The starting design is a 67-residue helical minibinder that lays its first helix across strands and loops of the target, a pentapeptide repeat protein from Gemella.

Target sequence: MRRANLQYANIKGAKLYAAVLEGANLKNIIFDNKTEYYKLYCPEQGAFIAYKKGLNNRIIKLLIPSDSKRVSSTRNCCRCDKAKVLEIKNFEGTIFYDEAWSTVAEDFCYKLGEWIYAGNFNEDRWYDSTGGIHFWMTEEEAKNIKNKRCRR

Starting binder: SLELYIATENAADRLYIKMRRLVRRGLRLTEADVRALADEYARRHGLSDESREATFRSILRARAQLN

Predicted starting complex, target first:
Amino acid sequence: MRRANLQYANIKGAKLYAAVLEGANLKNIIFDNKTEYYKLYCPEQGAFIAYKKGLNNRIIKLLIPSDSKRVSSTRNCCRCDKAKVLEIKNFEGTIFYDEAWSTVAEDFCYKLGEWIYAGNFNEDRWYDSTGGIHFWMTEEEAKNIKNKRCRR
Amino acid sequence: SLELYIATENAADRLYIKMRRLVRRGLRLTEADVRALADEYARRHGLSDESREATFRSILRARAQLN
């Protein structure tokens, strides 16, 4: 469906997981509360806690503040333009660290207590592997990630 | 000790990133290069002999994956 013209299309009850909507025309598309993965996977407003996995299976707990831009496409990976590092730990939650390196960006290090900003944040939600701080809504989702498209 | 364990794991991660960057730039890392990286890091950060050697073993395994 990349670059497809879906204007006025009826997607009520559709299951859009992993659907490619990049560049599609979605004006006046018809959807309902049963349409899966069309609404944001993360909260549309307010502050919330999110998670990601760093090098050597370090779990990074993030605060996504209320003024952070946030988007998601058709998967459970989300992106934002600003976050604060609240906690870094091993999978078991028994060892705590003050840093964690990105699994994909070789020069990026998350440091405990620091704010992280994505100056290259892309507001077009239908692009998956693009600029932003990538995150998952649950610790278990972050622990189980193998898809490089959603990693920062 | 826990502090020693954390220091060793931090060293290994930091040196892995450095090695990965060097390999992506086209450098081929030898075991002697890996030893030099571990020894210099340990000297600069005051690591114990045990932590230095554990760090070396960890990044030596990583070199095999990177080359």
């Amino acid at each position: 469906m990349r670059r497809a013209n879906l204007q006025y299309a009826n997607i009520k009850g559709a299951k859009l997981y992993a659907a490619v909507l990049e560049g599609a025309n979605l004006k006046n598309i018809i959807f309902d509360n049963k349409t899966e993965y069309y609404k944001l996977y993360c909260p549309e407003q307010g502050a919330f806690i999110a998670y990601k996995k760093g090098l050597n299976n370090r779990i990074i707990k993030l605060l996504i503040p209320s003024d952070s831009k946030r988007v998601s496409s058709t998967r459970n990976c989300c992106r934002c333009d600003k976050a604060k590092v609240l906690e870094i730990k091993n999978f078991e939650g028994t060892i705590f660290y003050d840093e964690a390196w990105s699994t994909v960006a070789e020069d990026f290090c998350y440091k405990l207590g620091e704010w992280i900003y994505a100056g290259n944040f892309n507001e077009d939600r239908w692009y998956d592997s693009t600029g932003g701080i990538h995150f998952w809504m649950t610790e278990e989702e972050a622990k189980n990630i193998k898809n490089k498209r959603c990693r920062r | 000790s826990l502090e020693l364990y954390i220091a060793t794991e931090n060293a290994a991660d930091r040196l892995y990133i450095k090695m990965r960057r060097l390999v992506r730039r086209g450098l081929r890392l030898t075991e002697a290069d890996v030893r030099a990286l571990a020894d210099e890091y340990a000297r600069r950060h005051g690591l114990s002999d045990e932590s230095r050697e554990a760090t070396f073993r960890s990044i030596l395994r990583a070199r095999a994956q990177l080359n």

At one end of that helix, binder Leu2, Tyr5 and Ile6 rest on target Ile95, and Ile6 and Glu9 reach target Tyr97. In the middle, binder Asn10 and Asp13 engage target Arg58, while Asp13, Tyr16 and Ile17 cover target Leu55, and Arg14 and Ile17 lean on target Trp101. Binder Arg14, Arg21 and Arg24 form salt bridges with target Glu99, Asp107 and Glu106, respectively.

Every structure and binding outcome here is a computer prediction, not a measurement. Each mutant is a binder built from, and compared with, the best design so far.

Problem: Do glutamate 9 to arginine, aspartate 13 to glutamate and arginine 14 to leucine make a stronger binder than the starting design?

Solution: No, a far weaker one is predicted, with no reliable placement on the target. The substitutions disturb hydrogen bonding to target Tyr97 and charge pairing with target Arg58 and Glu99, so blame cannot be assigned singly.

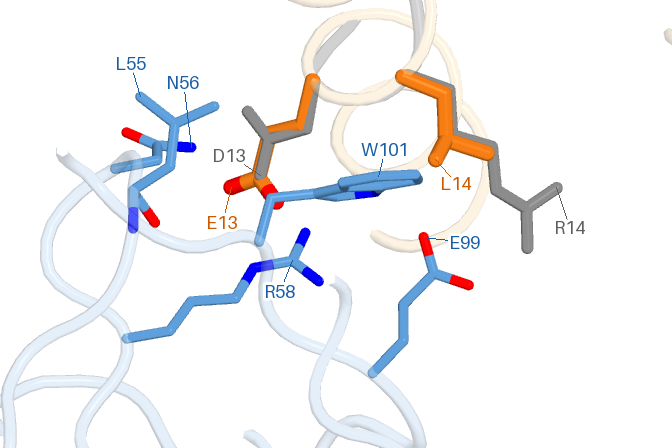
Aspartate 13 to glutamate and arginine 14 to leucine are overlaid on the earlier pose, with old side chains gray, new ones orange and target residues, including Arg58, Glu99 and Trp101, blue. Dashes in these pictures mark polar contacts in a single prediction; the text counts only contacts that most of the models share.

Problem: Do arginine 20 to threonine and arginine 21 to tyrosine do anything to binding?

Solution: Yes, they greatly weaken predicted binding, leaving the pose uncertain. Binder Arg20 only grazes target Thr103 and Glu106, but Arg21 pairs with target Asp107. Removing positive charge beside this acidic loop is the likely cost.

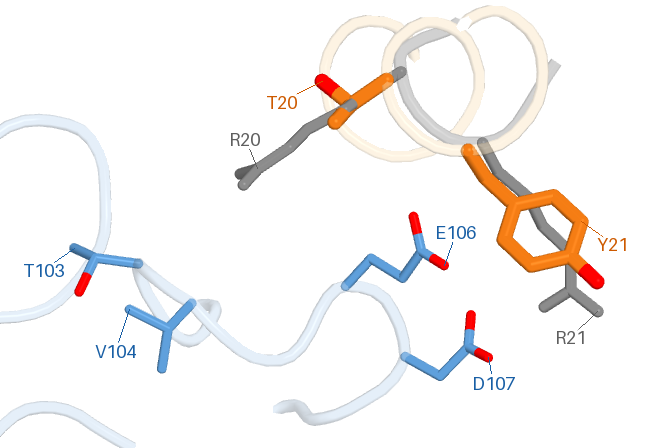
Arginine 20 to threonine and arginine 21 to tyrosine are overlaid on the earlier pose near target Thr103, Glu106 and Asp107.

Problem: What is the verdict on asparagine 10 to glutamate, isoleucine 17 to histidine and arginine 21 to lysine: tighter, looser or the same?

Solution: Much looser, by prediction, and no dependable pose emerges. Binder Glu10 would bring negative charge beside target Glu99, and His17 would put a polar ring against target Leu55 and Trp101. Either may matter more than Lys21, which keeps its charge.

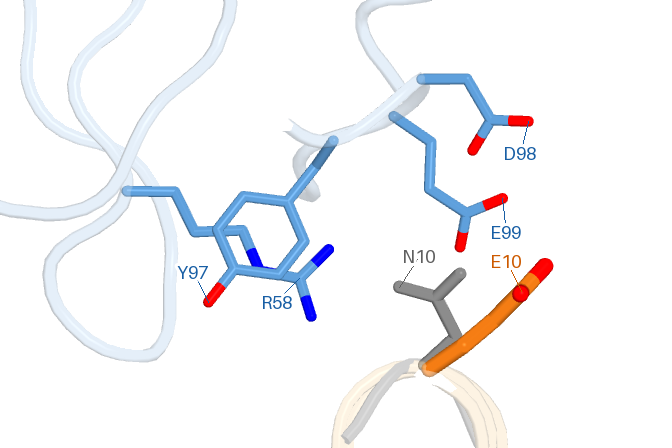
Asparagine 10 to glutamate is overlaid on the earlier pose beside target Arg58, Asp98 and Glu99.

Problem: Could isoleucine 6 to lysine and alanine 62 to arginine boost affinity?

Solution: Yes, predicted affinity rises, and this becomes the best design so far. Binder Lys6 still lies against target Ile95 and, although packing on target Tyr97 lapses, adds a hydrogen bond to the target's Phe96 backbone. Lysine plausibly fits because it has a greasy stem and a polar tip. Binder Arg62, in the third helix, brushes target Leu55 and Asn56 and may contribute too. Binder Glu9 and Asn10 also gain hydrogen bonds to target Arg58 and Asp98, respectively.

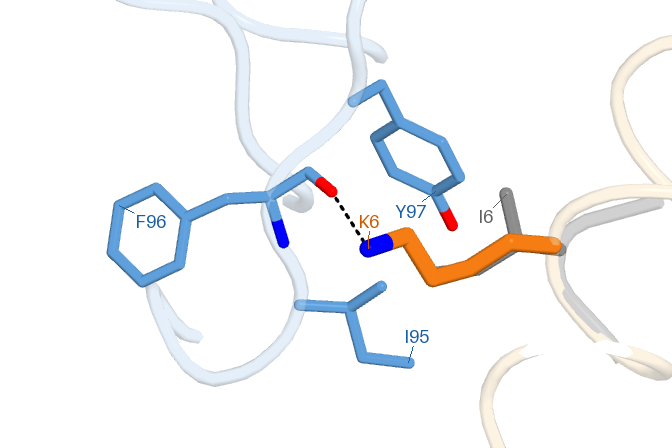
Isoleucine 6 to lysine is shown with target Ile95, Phe96 and Tyr97.

Problem: Do arginine 25 to glutamine, leucine 27 to glutamate and alanine 64 to arginine give a stronger binder?

Solution: Yes, a stronger one is predicted, and all three carry forward. None of these positions holds a steady target contact before or after. Binder Lys6 now packs on target Tyr97, but the contacts otherwise leave the gain unexplained.

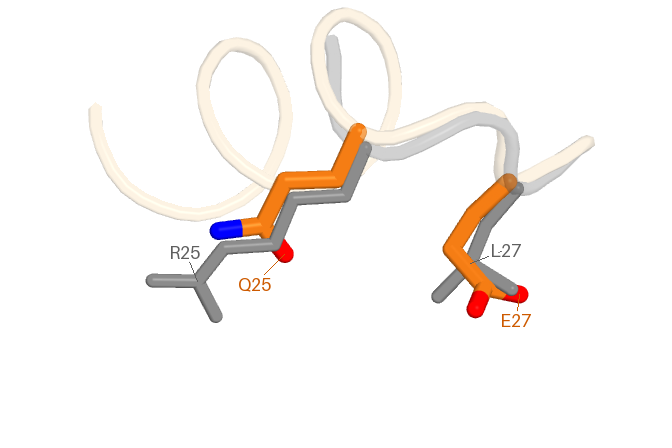
Arginine 25 to glutamine and leucine 27 to glutamate are shown, with no target residue near enough to draw.

Problem: Do leucine 37 to isoleucine and threonine 55 to isoleucine affect binding at all?

Solution: Not really, they are computed to be about neutral, and are not kept. These positions, in the second and third helices, stay off the interface. Binder Arg14 comes near the like-charged target Lys111 with no evident net cost.

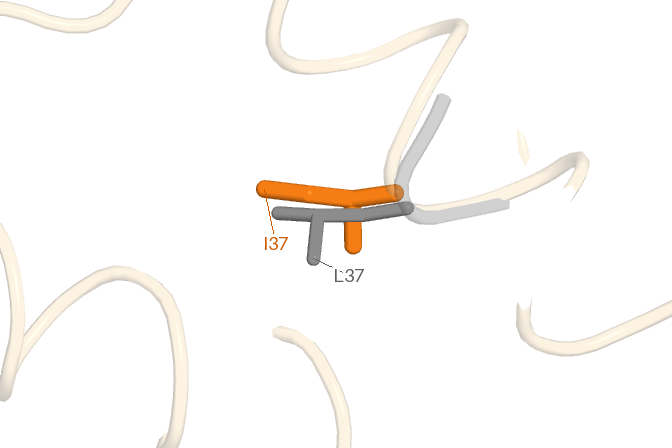
Leucine 37 to isoleucine is shown, with no target residue in range.

Problem: With methionine 19 to glycine and asparagine 67 to glutamine, is binding tighter, looser or unchanged?

Solution: Far looser in the model, though neither position steadily touches the target. Binder Glu9 loses its hydrogen bond to target Tyr97, Asp13 gains one to target Asn56, and Arg14 approaches target Lys111. These shifts do not clearly explain so large a drop.

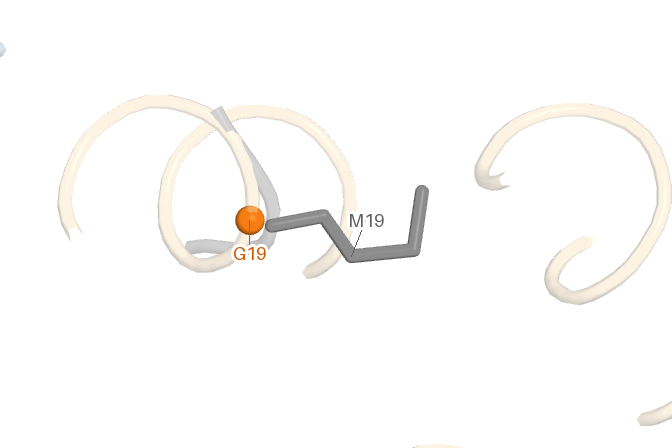
Methionine 19 to glycine is shown, with no target residue nearby.

Problem: Could methionine 19 to glycine, paired with threonine 55 to isoleucine, raise affinity?

Solution: Yes, modelled affinity rises, giving a new best design so far. Neither position makes steady target contact, but binder Glu9 and Asp13 now hydrogen-bond to target Asn56, with Asp13 also packing against it. Binder Glu9 gives up target Tyr97, and Arg14 its salt bridge to target Glu99. Both substitutions have fared differently with other partners, so the effect seems indirect and dependent on context.

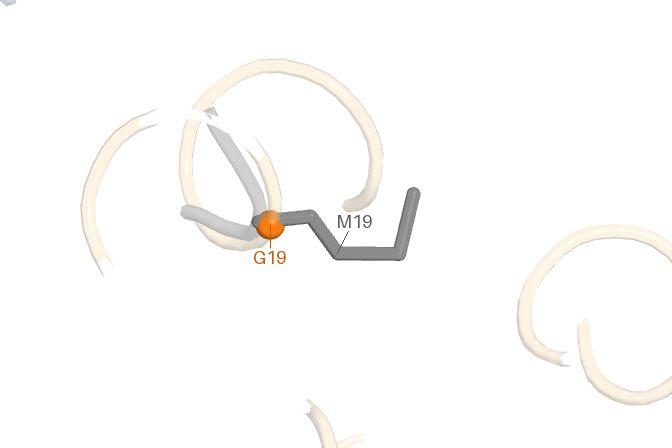
Methionine 19 to glycine is shown in this mutant, again with no target residue close by.

Problem: Is the mutant with arginine 14 to methionine and arginine 44 to glutamate a stronger binder?

Solution: No, it is predicted to be much weaker. Binder Met14 preserves packing on target Trp101. In the second helix, however, Arg44 pairs with target Asp98 and Glu99, while Glu44 makes no contact, and binder Tyr41 loses its hydrogen bond to target Glu99. Reversing the charge facing these acids is the likelier culprit.

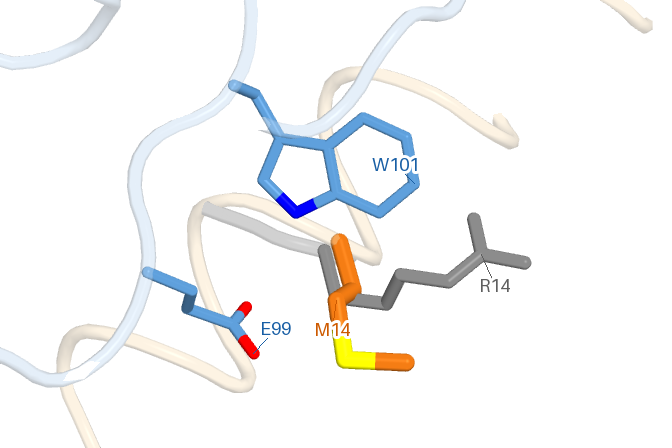
Arginine 14 to methionine is shown beside target Glu99 and Trp101.

Problem: Do asparagine 10 to glycine and arginine 20 to asparagine change binding?

Solution: Yes, predicted binding falls sharply and the pose becomes unreliable. Binder Asn10 hydrogen-bonds to target Arg58 and Asp98 and packs on target Glu99, which glycine has no side chain to do. That probably outweighs Arg20's faint touch on target Thr103.

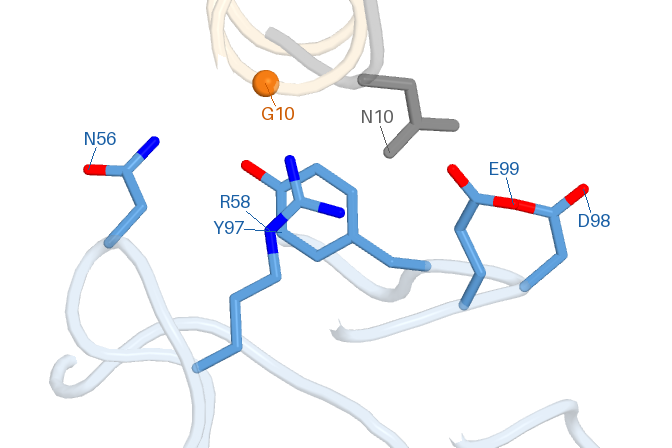
Asparagine 10 to glycine is overlaid on the earlier pose near target Arg58, Asp98 and Glu99.

Problem: What is the verdict on glutamate 9 to glutamine, arginine 14 to leucine and arginine 20 to isoleucine?

Solution: Much looser binding is predicted, without a trustworthy pose. Binder Glu9's hydrogen bond to target Asn56 and Arg14's packing on target Trp101 are both at stake. Losing the arginines may also lessen attraction to this acidic surface, but the causes cannot be separated.

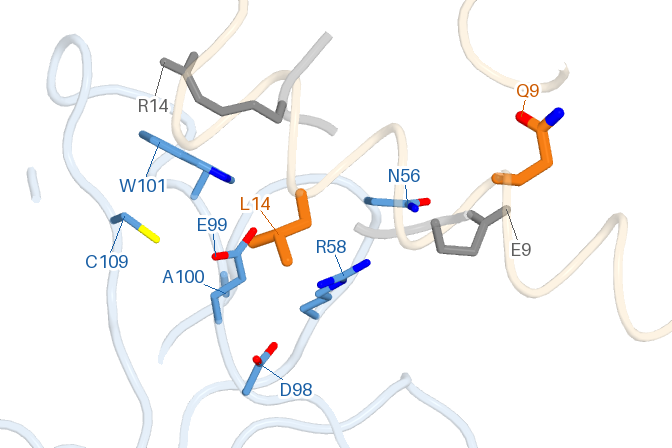
Glutamate 9 to glutamine and arginine 14 to leucine are overlaid on the earlier pose near target Asn56, Arg58, Glu99 and Trp101.

Problem: Could leucine 2 to phenylalanine, isoleucine 17 to lysine and arginine 21 to methionine strengthen binding?

Solution: No, they are expected to reduce it greatly. Binder Lys17 keeps the packing on target Leu55 and Trp101 and adds hydrogen bonds to the target backbone at Ser102 and Ala105, but burying a charge there may be costly. Binder Met21 loses the salt bridge to target Asp107, and Phe2 the light touch on target Ile95.

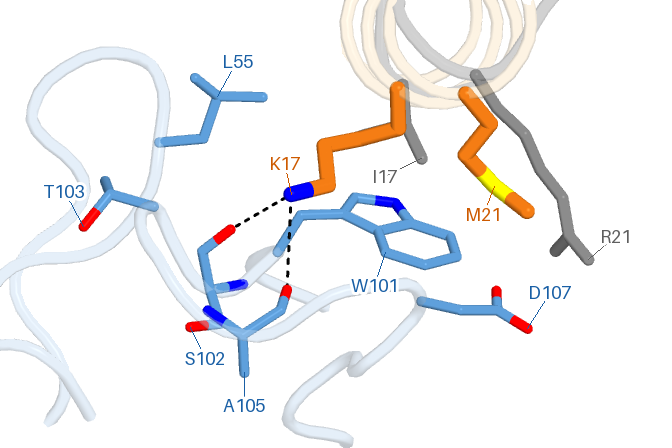
Isoleucine 17 to lysine and arginine 21 to methionine are shown with target Leu55, Trp101, Ser102, Ala105 and Asp107.

Problem: Do leucine 2 to methionine and glutamate 9 to valine yield a stronger binder?

Solution: No, a roughly equivalent one is predicted, and it is set aside. Binder Met2 skims target Ile95 as leucine does. Val9 gives up the hydrogen bonds to target Asn56 and Arg58 and just grazes target Arg58 and Tyr97, suggesting that those bonds are dispensable.

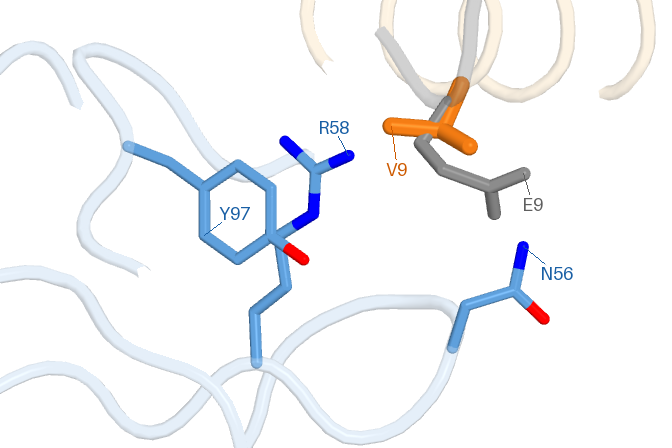
Glutamate 9 to valine is shown beside target Asn56, Arg58 and Tyr97.

Problem: Do asparagine 10 to tyrosine and tyrosine 41 to asparagine do anything to binding?

Solution: Yes, they weaken it severely in the model. Binder Tyr10 packs on target Tyr97 and Glu99 and hydrogen-bonds to target Asp98, but no longer to target Arg58. The shorter Asn41 loses Tyr41's packing and hydrogen bond with target Glu99. The new ring's contacts apparently cannot repay these losses.

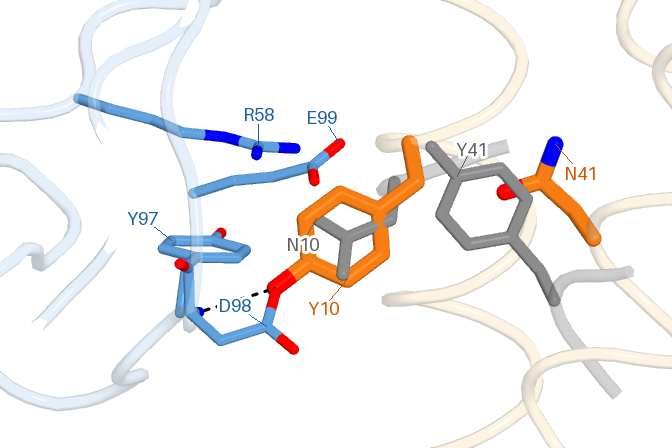
Asparagine 10 to tyrosine and tyrosine 41 to asparagine are shown with target Arg58, Tyr97, Asp98 and Glu99.

Problem: Tighter, looser or the same, with tyrosine 5 to tryptophan and arginine 24 to asparagine?

Solution: Looser, as computed. Binder Trp5 extends its packing from target Ile95 to Tyr97, but Asn24 cannot keep the salt bridge to target Glu106, a plausible source of the drop. Binder Glu9's hydrogen bonds also disappear.

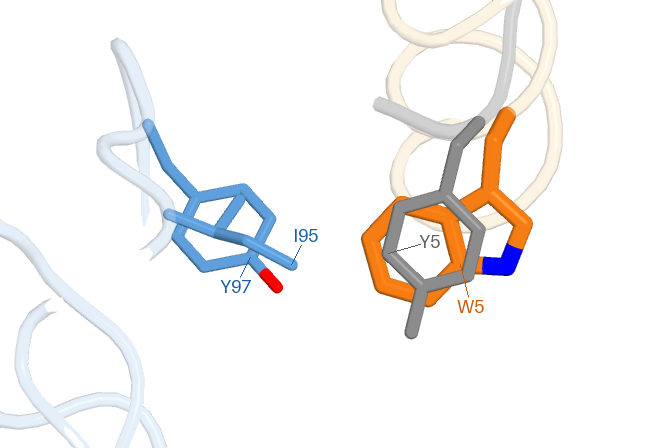
Tyrosine 5 to tryptophan is shown against target Ile95 and Tyr97.

Problem: Could tyrosine 5 to tryptophan with isoleucine 17 to phenylalanine boost affinity?

Solution: No, predicted affinity falls steeply. Binder Trp5 again covers target Ile95 and Tyr97, and Phe17 still meets target Leu55 and Trp101, but the pose shifts. Binder Tyr16 leaves target Leu55, and Arg14 regains target Glu99 while nearing target Lys111. The larger rings may be too bulky for the original fit.

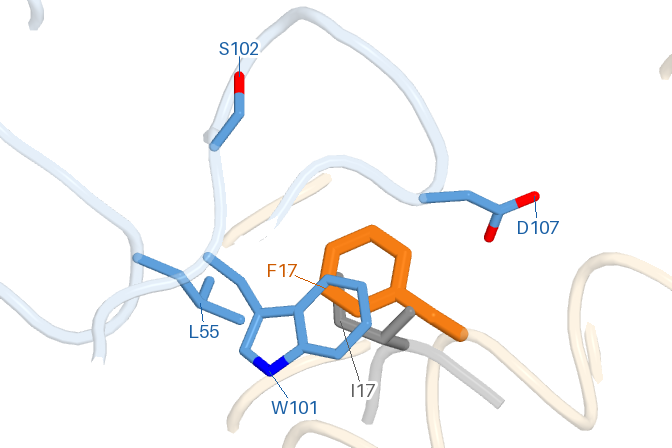
Isoleucine 17 to phenylalanine is shown with target Leu55, Trp101, Ser102 and Asp107.

Problem: Do arginine 14 to glutamine, arginine 21 to lysine and arginine 24 to lysine make a stronger binder?

Solution: No, a weaker one is predicted. Binder Gln14 still packs on target Trp101 and Lys21 still pairs with target Asp107, but Lys24 loses target Glu106. Arginine's longer reach may matter there, although the charge lost at binder position 14 could contribute.

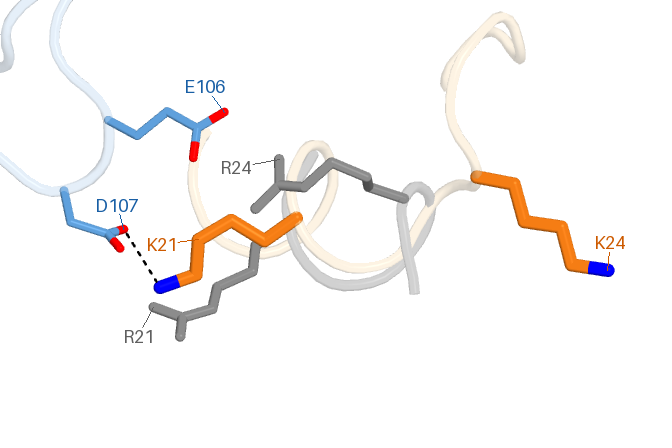
Arginine 21 to lysine and arginine 24 to lysine are shown with target Glu106 and Asp107.

Problem: Do leucine 2 to methionine, arginine 20 to histidine and arginine 44 to lysine alter binding?

Solution: Yes, they weaken modelled binding. Binder Met2 packs on target Ile95, His20 makes no steady contact, and Lys44 loses the salt bridges to target Asp98 and Glu99. The pose shifts, drawing binder Asp13 off target Asn56. Position 44 seems to need arginine's broad charged head, beyond charge alone.

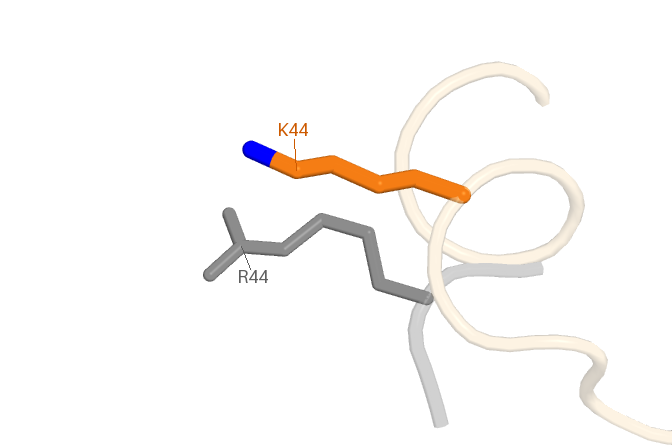
Arginine 44 to lysine is shown with the old binder overlaid on the new pose and no target residue near enough to draw.

Problem: What is the verdict on lysine 6 to glutamate and glutamate 9 to lysine?

Solution: Far looser by prediction, with no credible pose. Binder Glu6 cannot donate lysine's hydrogen bond to the target's Phe96 backbone, and Lys9 would put positive charge near target Arg58. Since valine is tolerated at binder position 9, repulsion there seems a better explanation than Glu9's lost bonds.

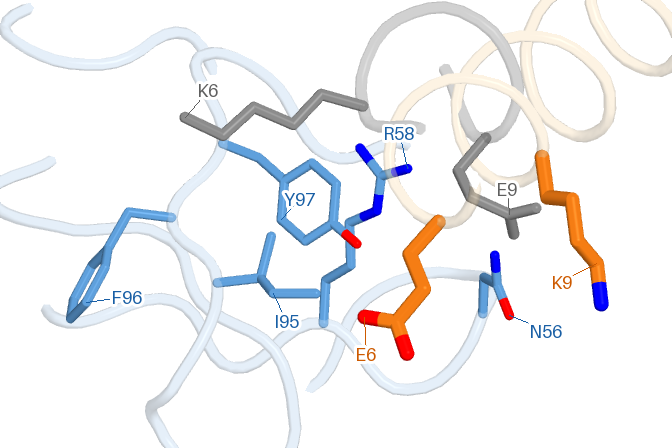
Lysine 6 to glutamate and glutamate 9 to lysine are overlaid on the earlier pose near target Asn56, Arg58, Ile95, Phe96 and Tyr97.

The best design overall carries isoleucine 6 to lysine, methionine 19 to glycine, arginine 25 to glutamine, leucine 27 to glutamate, threonine 55 to isoleucine, alanine 62 to arginine and alanine 64 to arginine. It is predicted to bind far better than the start, with a confidently modelled interface.

Final binder: SLELYKATENAADRLYIKGRRLVRQGERLTEADVRALADEYARRHGLSDESREAIFRSILRRRRQLN

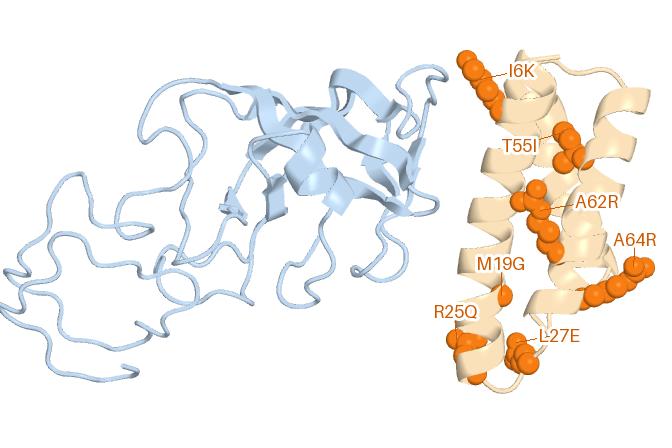
The final complex is shown with the target pale blue, the binder pale orange and side chains that differ from the start as orange spheres.

So what does this target want? Because substitutions always come in groups, the preferences are inferences. The predictions favor binder Tyr5 and Lys6 over target Ile95, with the lysine also reaching the target's Phe96 backbone. They favor compact polar groups in the middle, binder Asn10 and Asp13, for target Asn56, Arg58 and Asp98. Target Leu55 and Trp101 suit moderately sized nonpolar packing from binder Ile17, flanked by Tyr16 and Arg14. The target's acids call for binder Arg21 at Asp107, Arg24 at Glu106, and Arg44 at Asp98 and Glu99, supported by Tyr41.

Binder positions 2 and 9 appear more forgiving. The predictions argue against positive charge at binder position 9, acids at 6, 10 or 44, bulky or polar replacements at 17, and stripping away the arginines that face the target's acidic loops.